Client: The target is a putative endonuclease from Sphingomonadaceae: MNDERQPCVYILASGYNGTLYVGVTSSLVRRVWQHRTGAVPGFTSRYKVKRLVHFELFGDMGRAIAREKQIKNWRRQWKINLIETGNPDWADLASGLGLQSLDPGPKHDGS

The starting minibinder is: PESILREIVRKAREEARKRPPKPGEKGQFYLKFEGYVYEVDYVYEDGEPNAVIRANQSSAVKELLQ

The two are predicted to dock like this:
């Protein structure tokens, strides 16, 4: 059920150094799946912004919302710096959360 | 899938509680869980650790923790 709560802030990208989307959710895995399948209408489906490149887990939704607002107001380079500190290769972090890639390609070298 | 995130949070809080509580004290540690590395930043508020957990898959951190 989608009533399992874990406050999270996340950043999606269209690819390495690509278009960025900052979001907040209480159900990260379901939300990322929705973005990938186009079930969330809007920006990410229009611009194919589906790769999970960063996330932060919080103890409550209020802190997650405040963090999301903070990151949204950052300059692009500051968002890139945050991503690259923990994920210099912009790897798809959703694979570590049990989601399968919806990309039909055989594989992409993570270099 | 969501159980992975909850387990990560649970383990991070358990580890943070082992550290001496100091008001306003901040700390950081890395947590390995099922082949992945997570960076945990915490601060004590009202006697409880308040933690933020990030994926950290840099090769430098993975080598440090091997």
């Amino acid at each position: 059920m989608n009533d399992e709560r874990q406050p999270c802030v996340y950043i999606l990208a269209s690819g390495y150094n690509g278009t960025l989307y900052v979001g907040v959710t209480s159900s990260l895995v379901r939300r990322v799946w929705q973005h990938r399948t186009g079930a969330v209408p809007g920006f990410t489906s229009r611009y194919k912004v589906k790769r999970l490149v960063h996330f932060e887990l919080f103890g409550d939704m209020g802190r997650a919302i405040a963090r999301e607002k903070q990151i949204k107001n950052w300059r692009r380079q500051w968002k890139i710096n945050l991503i690259e500190t923990g994920n210099p290769d912009w790897a798809d972090l959703a694979s570590g959360l049990g989601l399968q890639s919806l990309d039909p390609g055989p594989k992409h070298d993570g270099s | 899938p969501e159980s992975i995130l909850r387990e990560i949070v649970r383990k991070a809080r358990e580890e943070a509680r082992k550290r001496p509580p100091k008001p306003g004290e901040k700390g950081q540690f890395y947590l390995k869980f099922e082949g992945y590395v997570y960076e945990v930043d915490y601060v004590y508020e009202d006697g409880e650790p308040n933690a933020v957990i990030r994926a950290n898959q840099s090769s430098a951190v993975k080598e440090l923790l091997q």

Consultant: Every structure and outcome here comes from computational prediction, not measurement.

Client: Would P1A be a step backward for this binder?

Consultant: No, the prediction is more like standing still. At the binder's N-terminus, proline and alanine both merely graze target V29 and L97. The starting design remains the current lead.

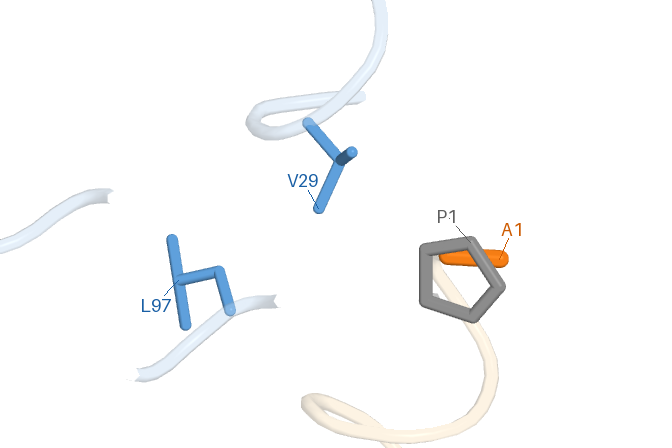
P1A, with the old side chain gray, the new one orange, and target V29 and L97 blue. Here and below, any dashes link polar atoms that lie close in one sampled model; the text counts only contacts that most of the models share.

Client: What does L5M/N56H do to affinity?

Consultant: It sharply reduces predicted affinity. L5, in the binder's first helix, nestles against target Q6, L28, L57 and L97; methionine keeps only the three leucines. Binder loop residue 56 meets target G86 either way. The more flexible methionine may fit less snugly, but either mutation could be responsible.

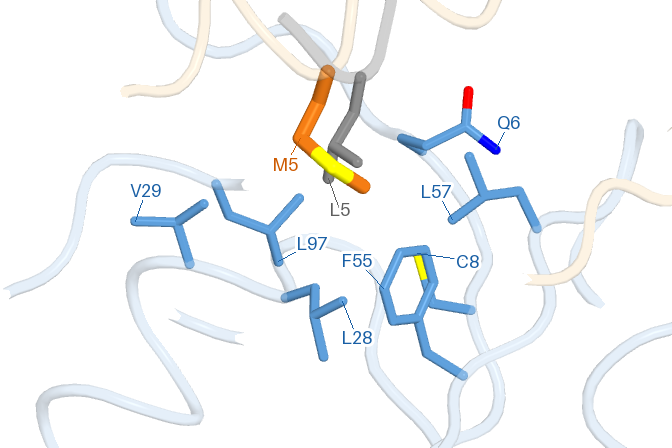
L5M beside target Q6, L28, L57 and L97.

Client: Does I53V/L65A make the association less stable?

Consultant: No, modelled stability is about the same. In the binder's third strand, valine preserves isoleucine's packing and backbone hydrogen bond with target L57. Position 65, in its second helix, has no lasting target contact. Binder R54 loses its salt bridge to target E56 without evident net cost.

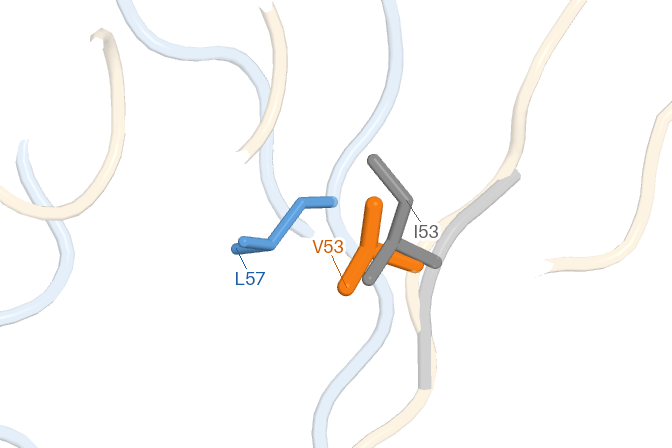
I53V beside target L57.

Client: Does the R6Q variant lose or gain affinity?

Consultant: It gains predicted affinity and becomes the current lead. In the first helix, arginine forms a salt bridge with target E4 and a hydrogen bond to the backbone of target R5, whereas glutamine only brushes R5. The contacts don't explain the gain.

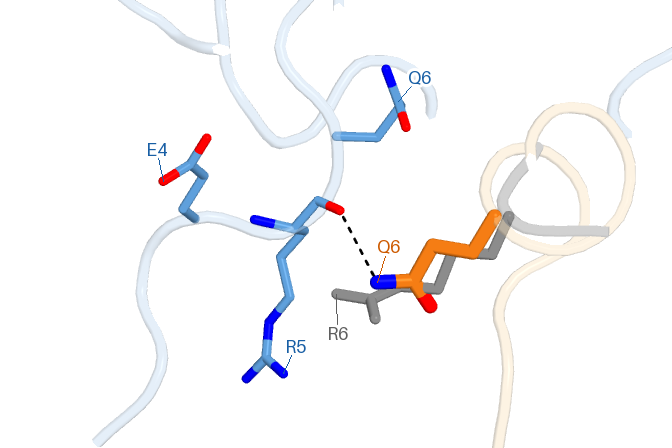
R6Q beside target E4, R5 and Q6.

Client: After I53V/Q57A, does the binder attach better?

Consultant: Yes, it is predicted to, and both mutations carry forward. Binder V53 keeps the backbone hydrogen bond to target L57, and loop residue A57 keeps the one to target G86; such bonds need no long side chain. I53V changes little when paired with L65A, which hints at Q57A, but no variant isolates it.

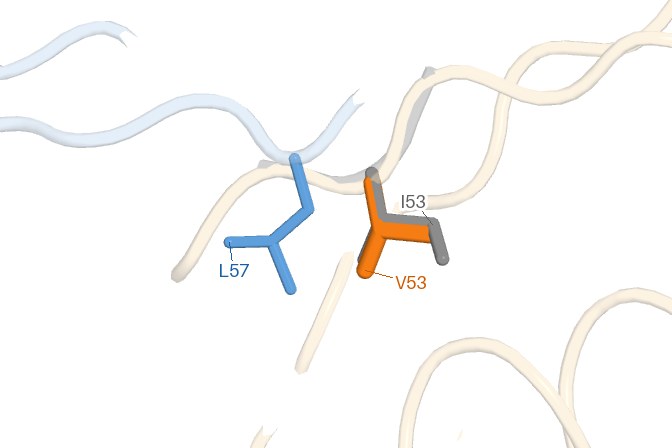
I53V next to target L57.

Client: Does E2A/Q6D bind less well than the current lead?

Consultant: Yes, far less well in the prediction. In the current lead, binder Q6 rests against target E4 and hydrogen-bonds to the backbone of target R5. Aspartate loses both, perhaps repelled by the acidic E4. Binder Y38 also leaves target F55. Binder position 2 stays peripheral, though E2A could contribute.

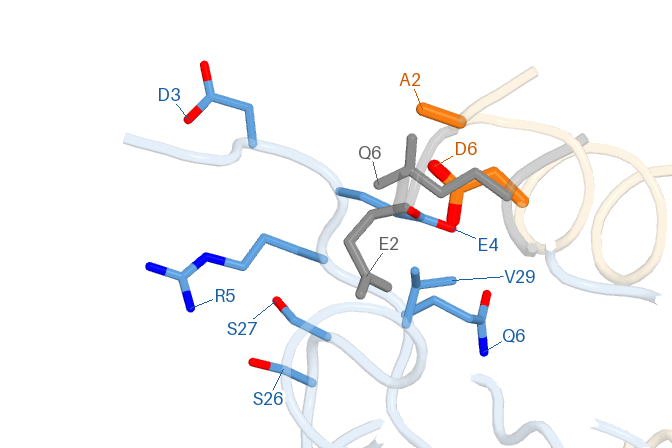
E2A/Q6D with target E4, R5, Q6 and S27.

Client: Would L5P be a step backward?

Consultant: Yes, predicted binding worsens greatly. The variant cannot be placed reliably on the target, so its contacts are unknown. Proline lacks leucine's reach toward target L28, L57 and L97 and can disturb a helix, either of which might matter in this design.

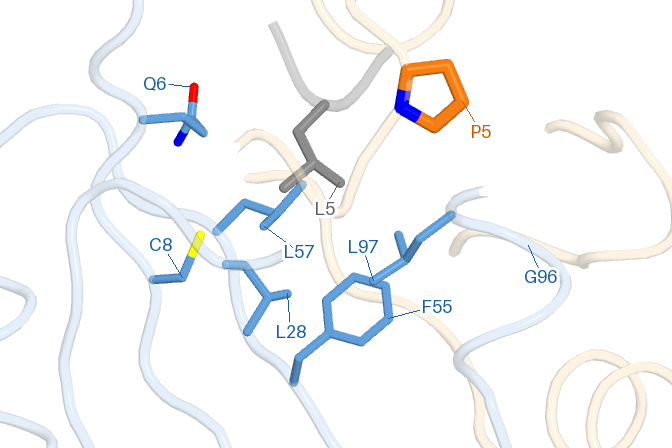
L5P laid onto the earlier design's pose, near target Q6, L28, L57 and L97.

Client: What does R13M/A51S do to affinity?

Consultant: Computed affinity drops steeply. Methionine loses the first helix's faint contact between binder R13 and target G59. Serine puts a third-strand hydroxyl near the target's hydrophobic L57 and F58, possibly a poor match. Binder Y36 and Y38 also lose their packing against target S95 and F55, respectively. Neither mutation can be singled out.

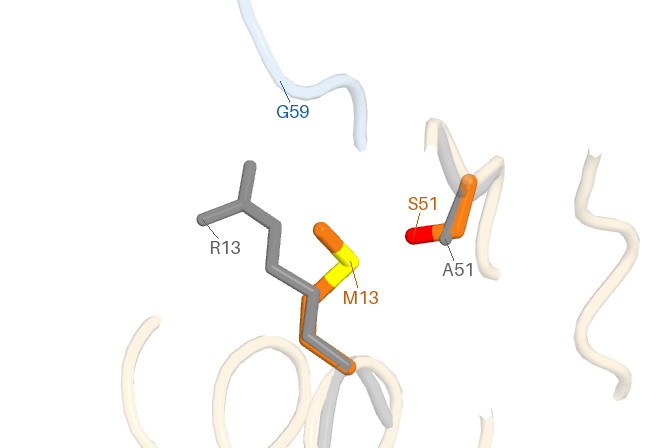
R13M/A51S with target G59.

Client: Does I4L/Y36H make the association less stable?

Consultant: No, the modelled association becomes more stable, making this the current lead. Binder position 4, in the first helix, still skims target G96 and L97. In the second strand, histidine keeps tyrosine's packing against target G96 but gives up target S95, including a hydrogen bond. Binder R54 regains its salt bridge to target E56, while nearing the like-charged target R67. These mixed changes leave the cause unclear.

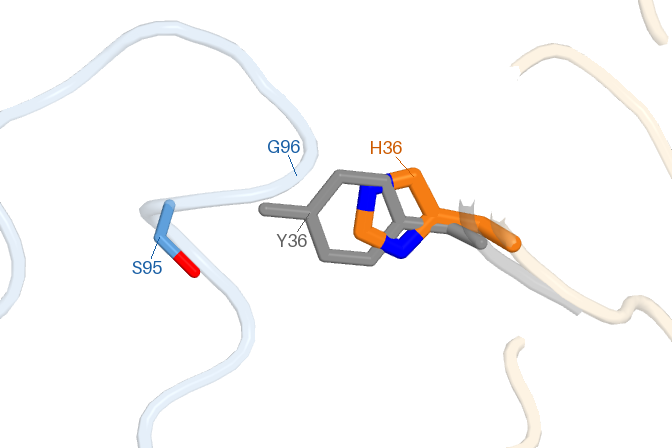
Y36H beside target S95 and G96.

Client: Does I8P/A57Y lose or gain affinity?

Consultant: It loses a great deal of predicted affinity. Binder Y57 keeps the backbone bond to target G86 and adds packing against target L93. However, binder position 8 loses its light touch on target L57, and binder L5 parts from target Q6. Proline distorting the first helix is plausible, though the tyrosine may share responsibility.

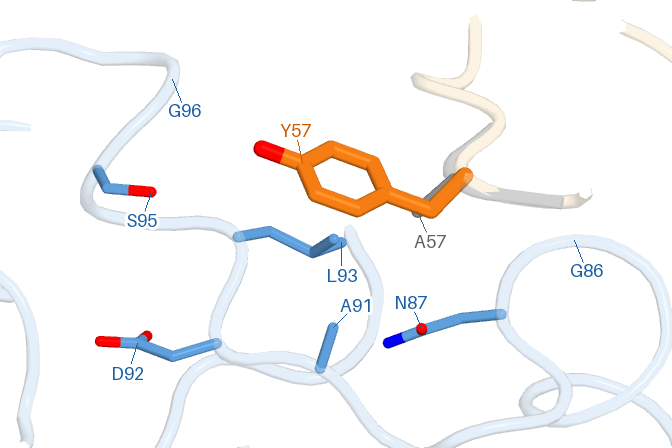
A57Y beside target G86, N87 and L93.

Client: After L5P/L65A, does the binder attach better?

Consultant: No, it is expected to attach less well. Binder P5 retains target Q6, L57 and L97 but trades L28 for V29, while binder I8 settles against target L57. Binder position 65 still makes no lasting contact, and the salt bridge from binder R54 to target E56 disappears.

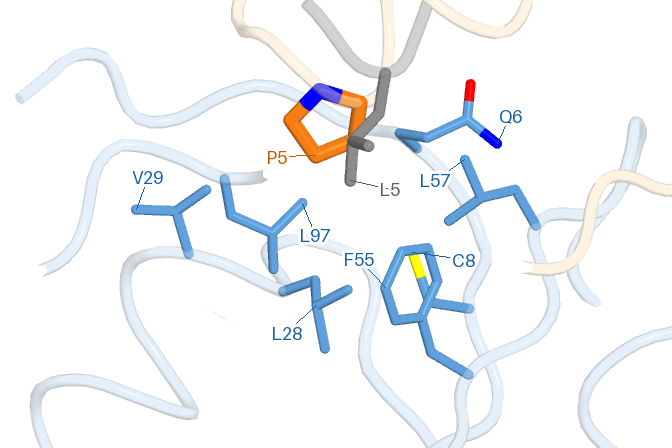
L5P with target Q6, L28, V29, L57 and L97.

Client: Does L5P/A51V bind less well than the current lead?

Consultant: No, about as well by prediction, so the current lead stays. Binder V51, like alanine, only grazes target L57, F58 and G59. The changes at binder P5, I8 and R54 match those in the previous variant, so the contacts don't account for the different outcome.

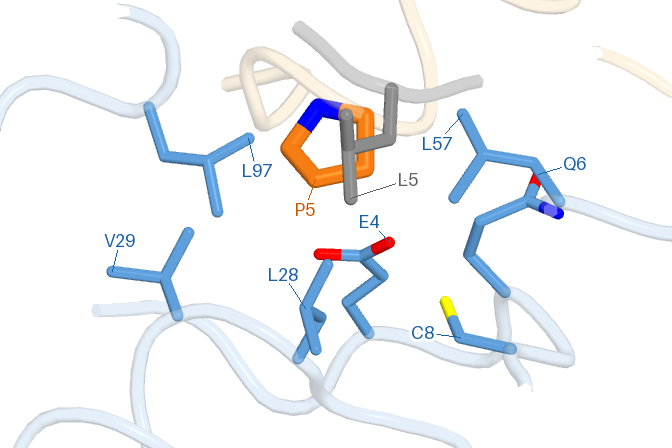
L5P near target E4, Q6, V29, L57 and L97.

Client: Would P1S/L5P be a step backward?

Consultant: No, predicted binding holds roughly level, and neither mutation is kept. Binder P5 again swaps target L28 for V29, with binder I8 against target L57. Binder S1 adds a backbone hydrogen bond to target N2, where P1 has no stable contact, while binder Q6 loses its bond to target R5. Proline's cost at position 5 apparently depends on the surrounding sequence.

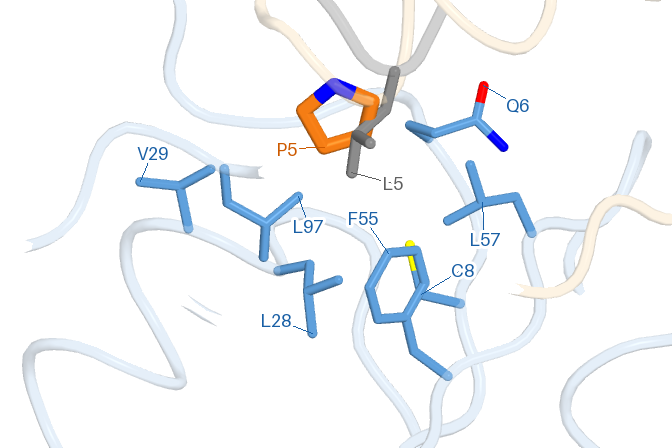
L5P among target Q6, L28, V29, L57 and L97.

Client: What does L5I/R54T do to affinity?

Consultant: It reduces predicted affinity. Isoleucine keeps leucine's partners and adds target V29. In the third strand, threonine still touches target E56 but cannot form arginine's salt bridge. Other variants lose that bridge without harm, so isoleucine's beta-branched shape, less suited to a helix, may also matter.

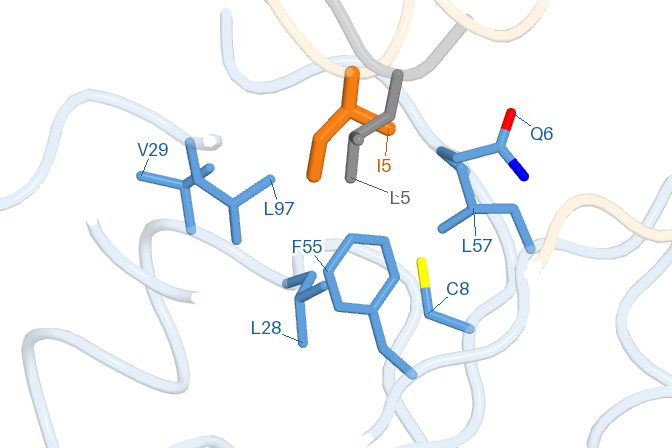
L5I beside target Q6, L28, V29, L57 and L97.

Client: Does L5I/E45W make the association less stable?

Consultant: Yes, much less stable as modelled. Isoleucine again keeps leucine's partners, but tryptophan replaces the second strand's salt bridge to target R63 with packing. The binder shifts, its V9 leaving target L57 and its H36 leaving target G96, although its D46 now pairs with target R63. Exchanging charge for bulk may drive this, but E45W isn't tested alone.

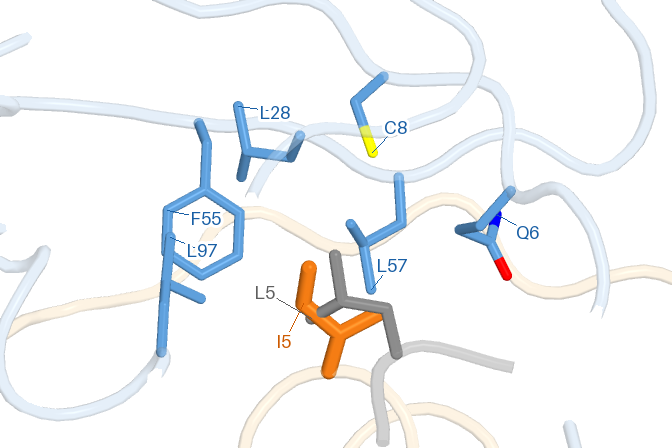
L5I with target Q6, L28, L57 and L97.

Client: Does the S58T variant lose or gain affinity?

Consultant: It loses predicted affinity. The binder's loop serine lies against target P88 and makes a backbone hydrogen bond with target G86. Threonine touches both but loses the bond, perhaps because its extra methyl crowds the loop. Binder N56 also leaves target G86, and binder R54 loses its salt bridge.

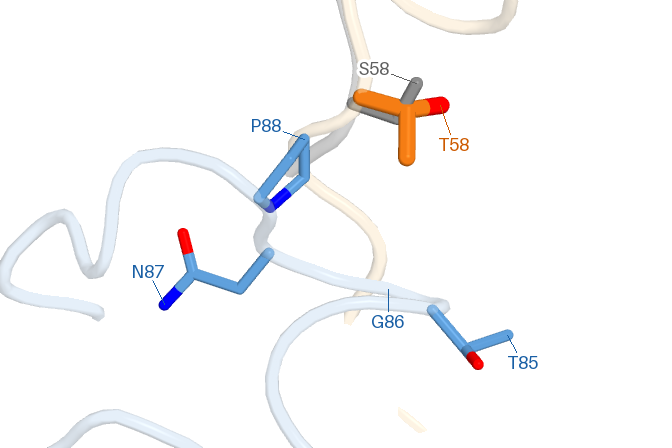
S58T beside target T85, G86, N87 and P88.

Client: Which design is best overall?

Consultant: The one carrying I4L/R6Q/Y36H/I53V/Q57A, which has a confidently modelled interface and is predicted to bind far better than the start: PESLLQEIVRKAREEARKRPPKPGEKGQFYLKFEGHVYEVDYVYEDGEPNAVVRANASSAVKELLQ

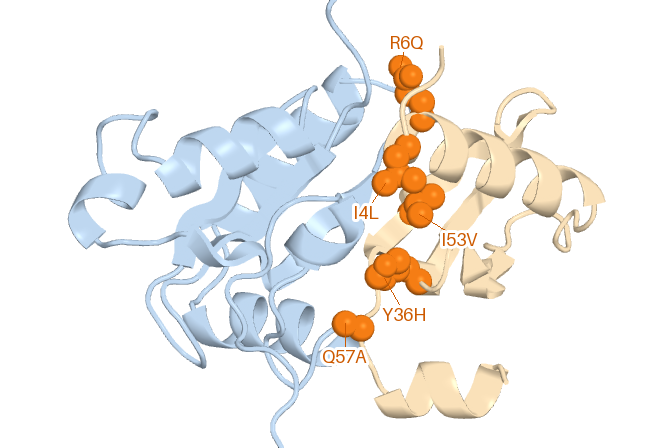
The final complex, with the target pale blue, the binder pale orange, and side chains that differ from the start as orange spheres.

Client: What does this target want from a binder?

Consultant: The predictions favor backbone pairing supported by hydrophobic packing. Compact V53 and A55 in the binder's third strand hydrogen-bond to target L57 and F55, while binder V52 covers target F58 and the aromatic binder Y38 meets target F55. In the following loop, small A57 and S58 suit backbone bonding to target G86.

On the first helix, they favor leucine at position 5 against target L28, L57 and L97, with V9 alongside, and neutral glutamine at position 6. Histidine at binder position 36 fits beside target G96. Acidic binder E45 complements target R63, and basic binder R54 pairs with target E56, though that bridge appears dispensable.

The predictions argue against threonine at binder position 58 and against first-helix prolines, although some backgrounds tolerate P5. L5M, L5I, Q6D, A51S and E45W also warrant caution, but each appears only with a second mutation, so its own cost is uncertain.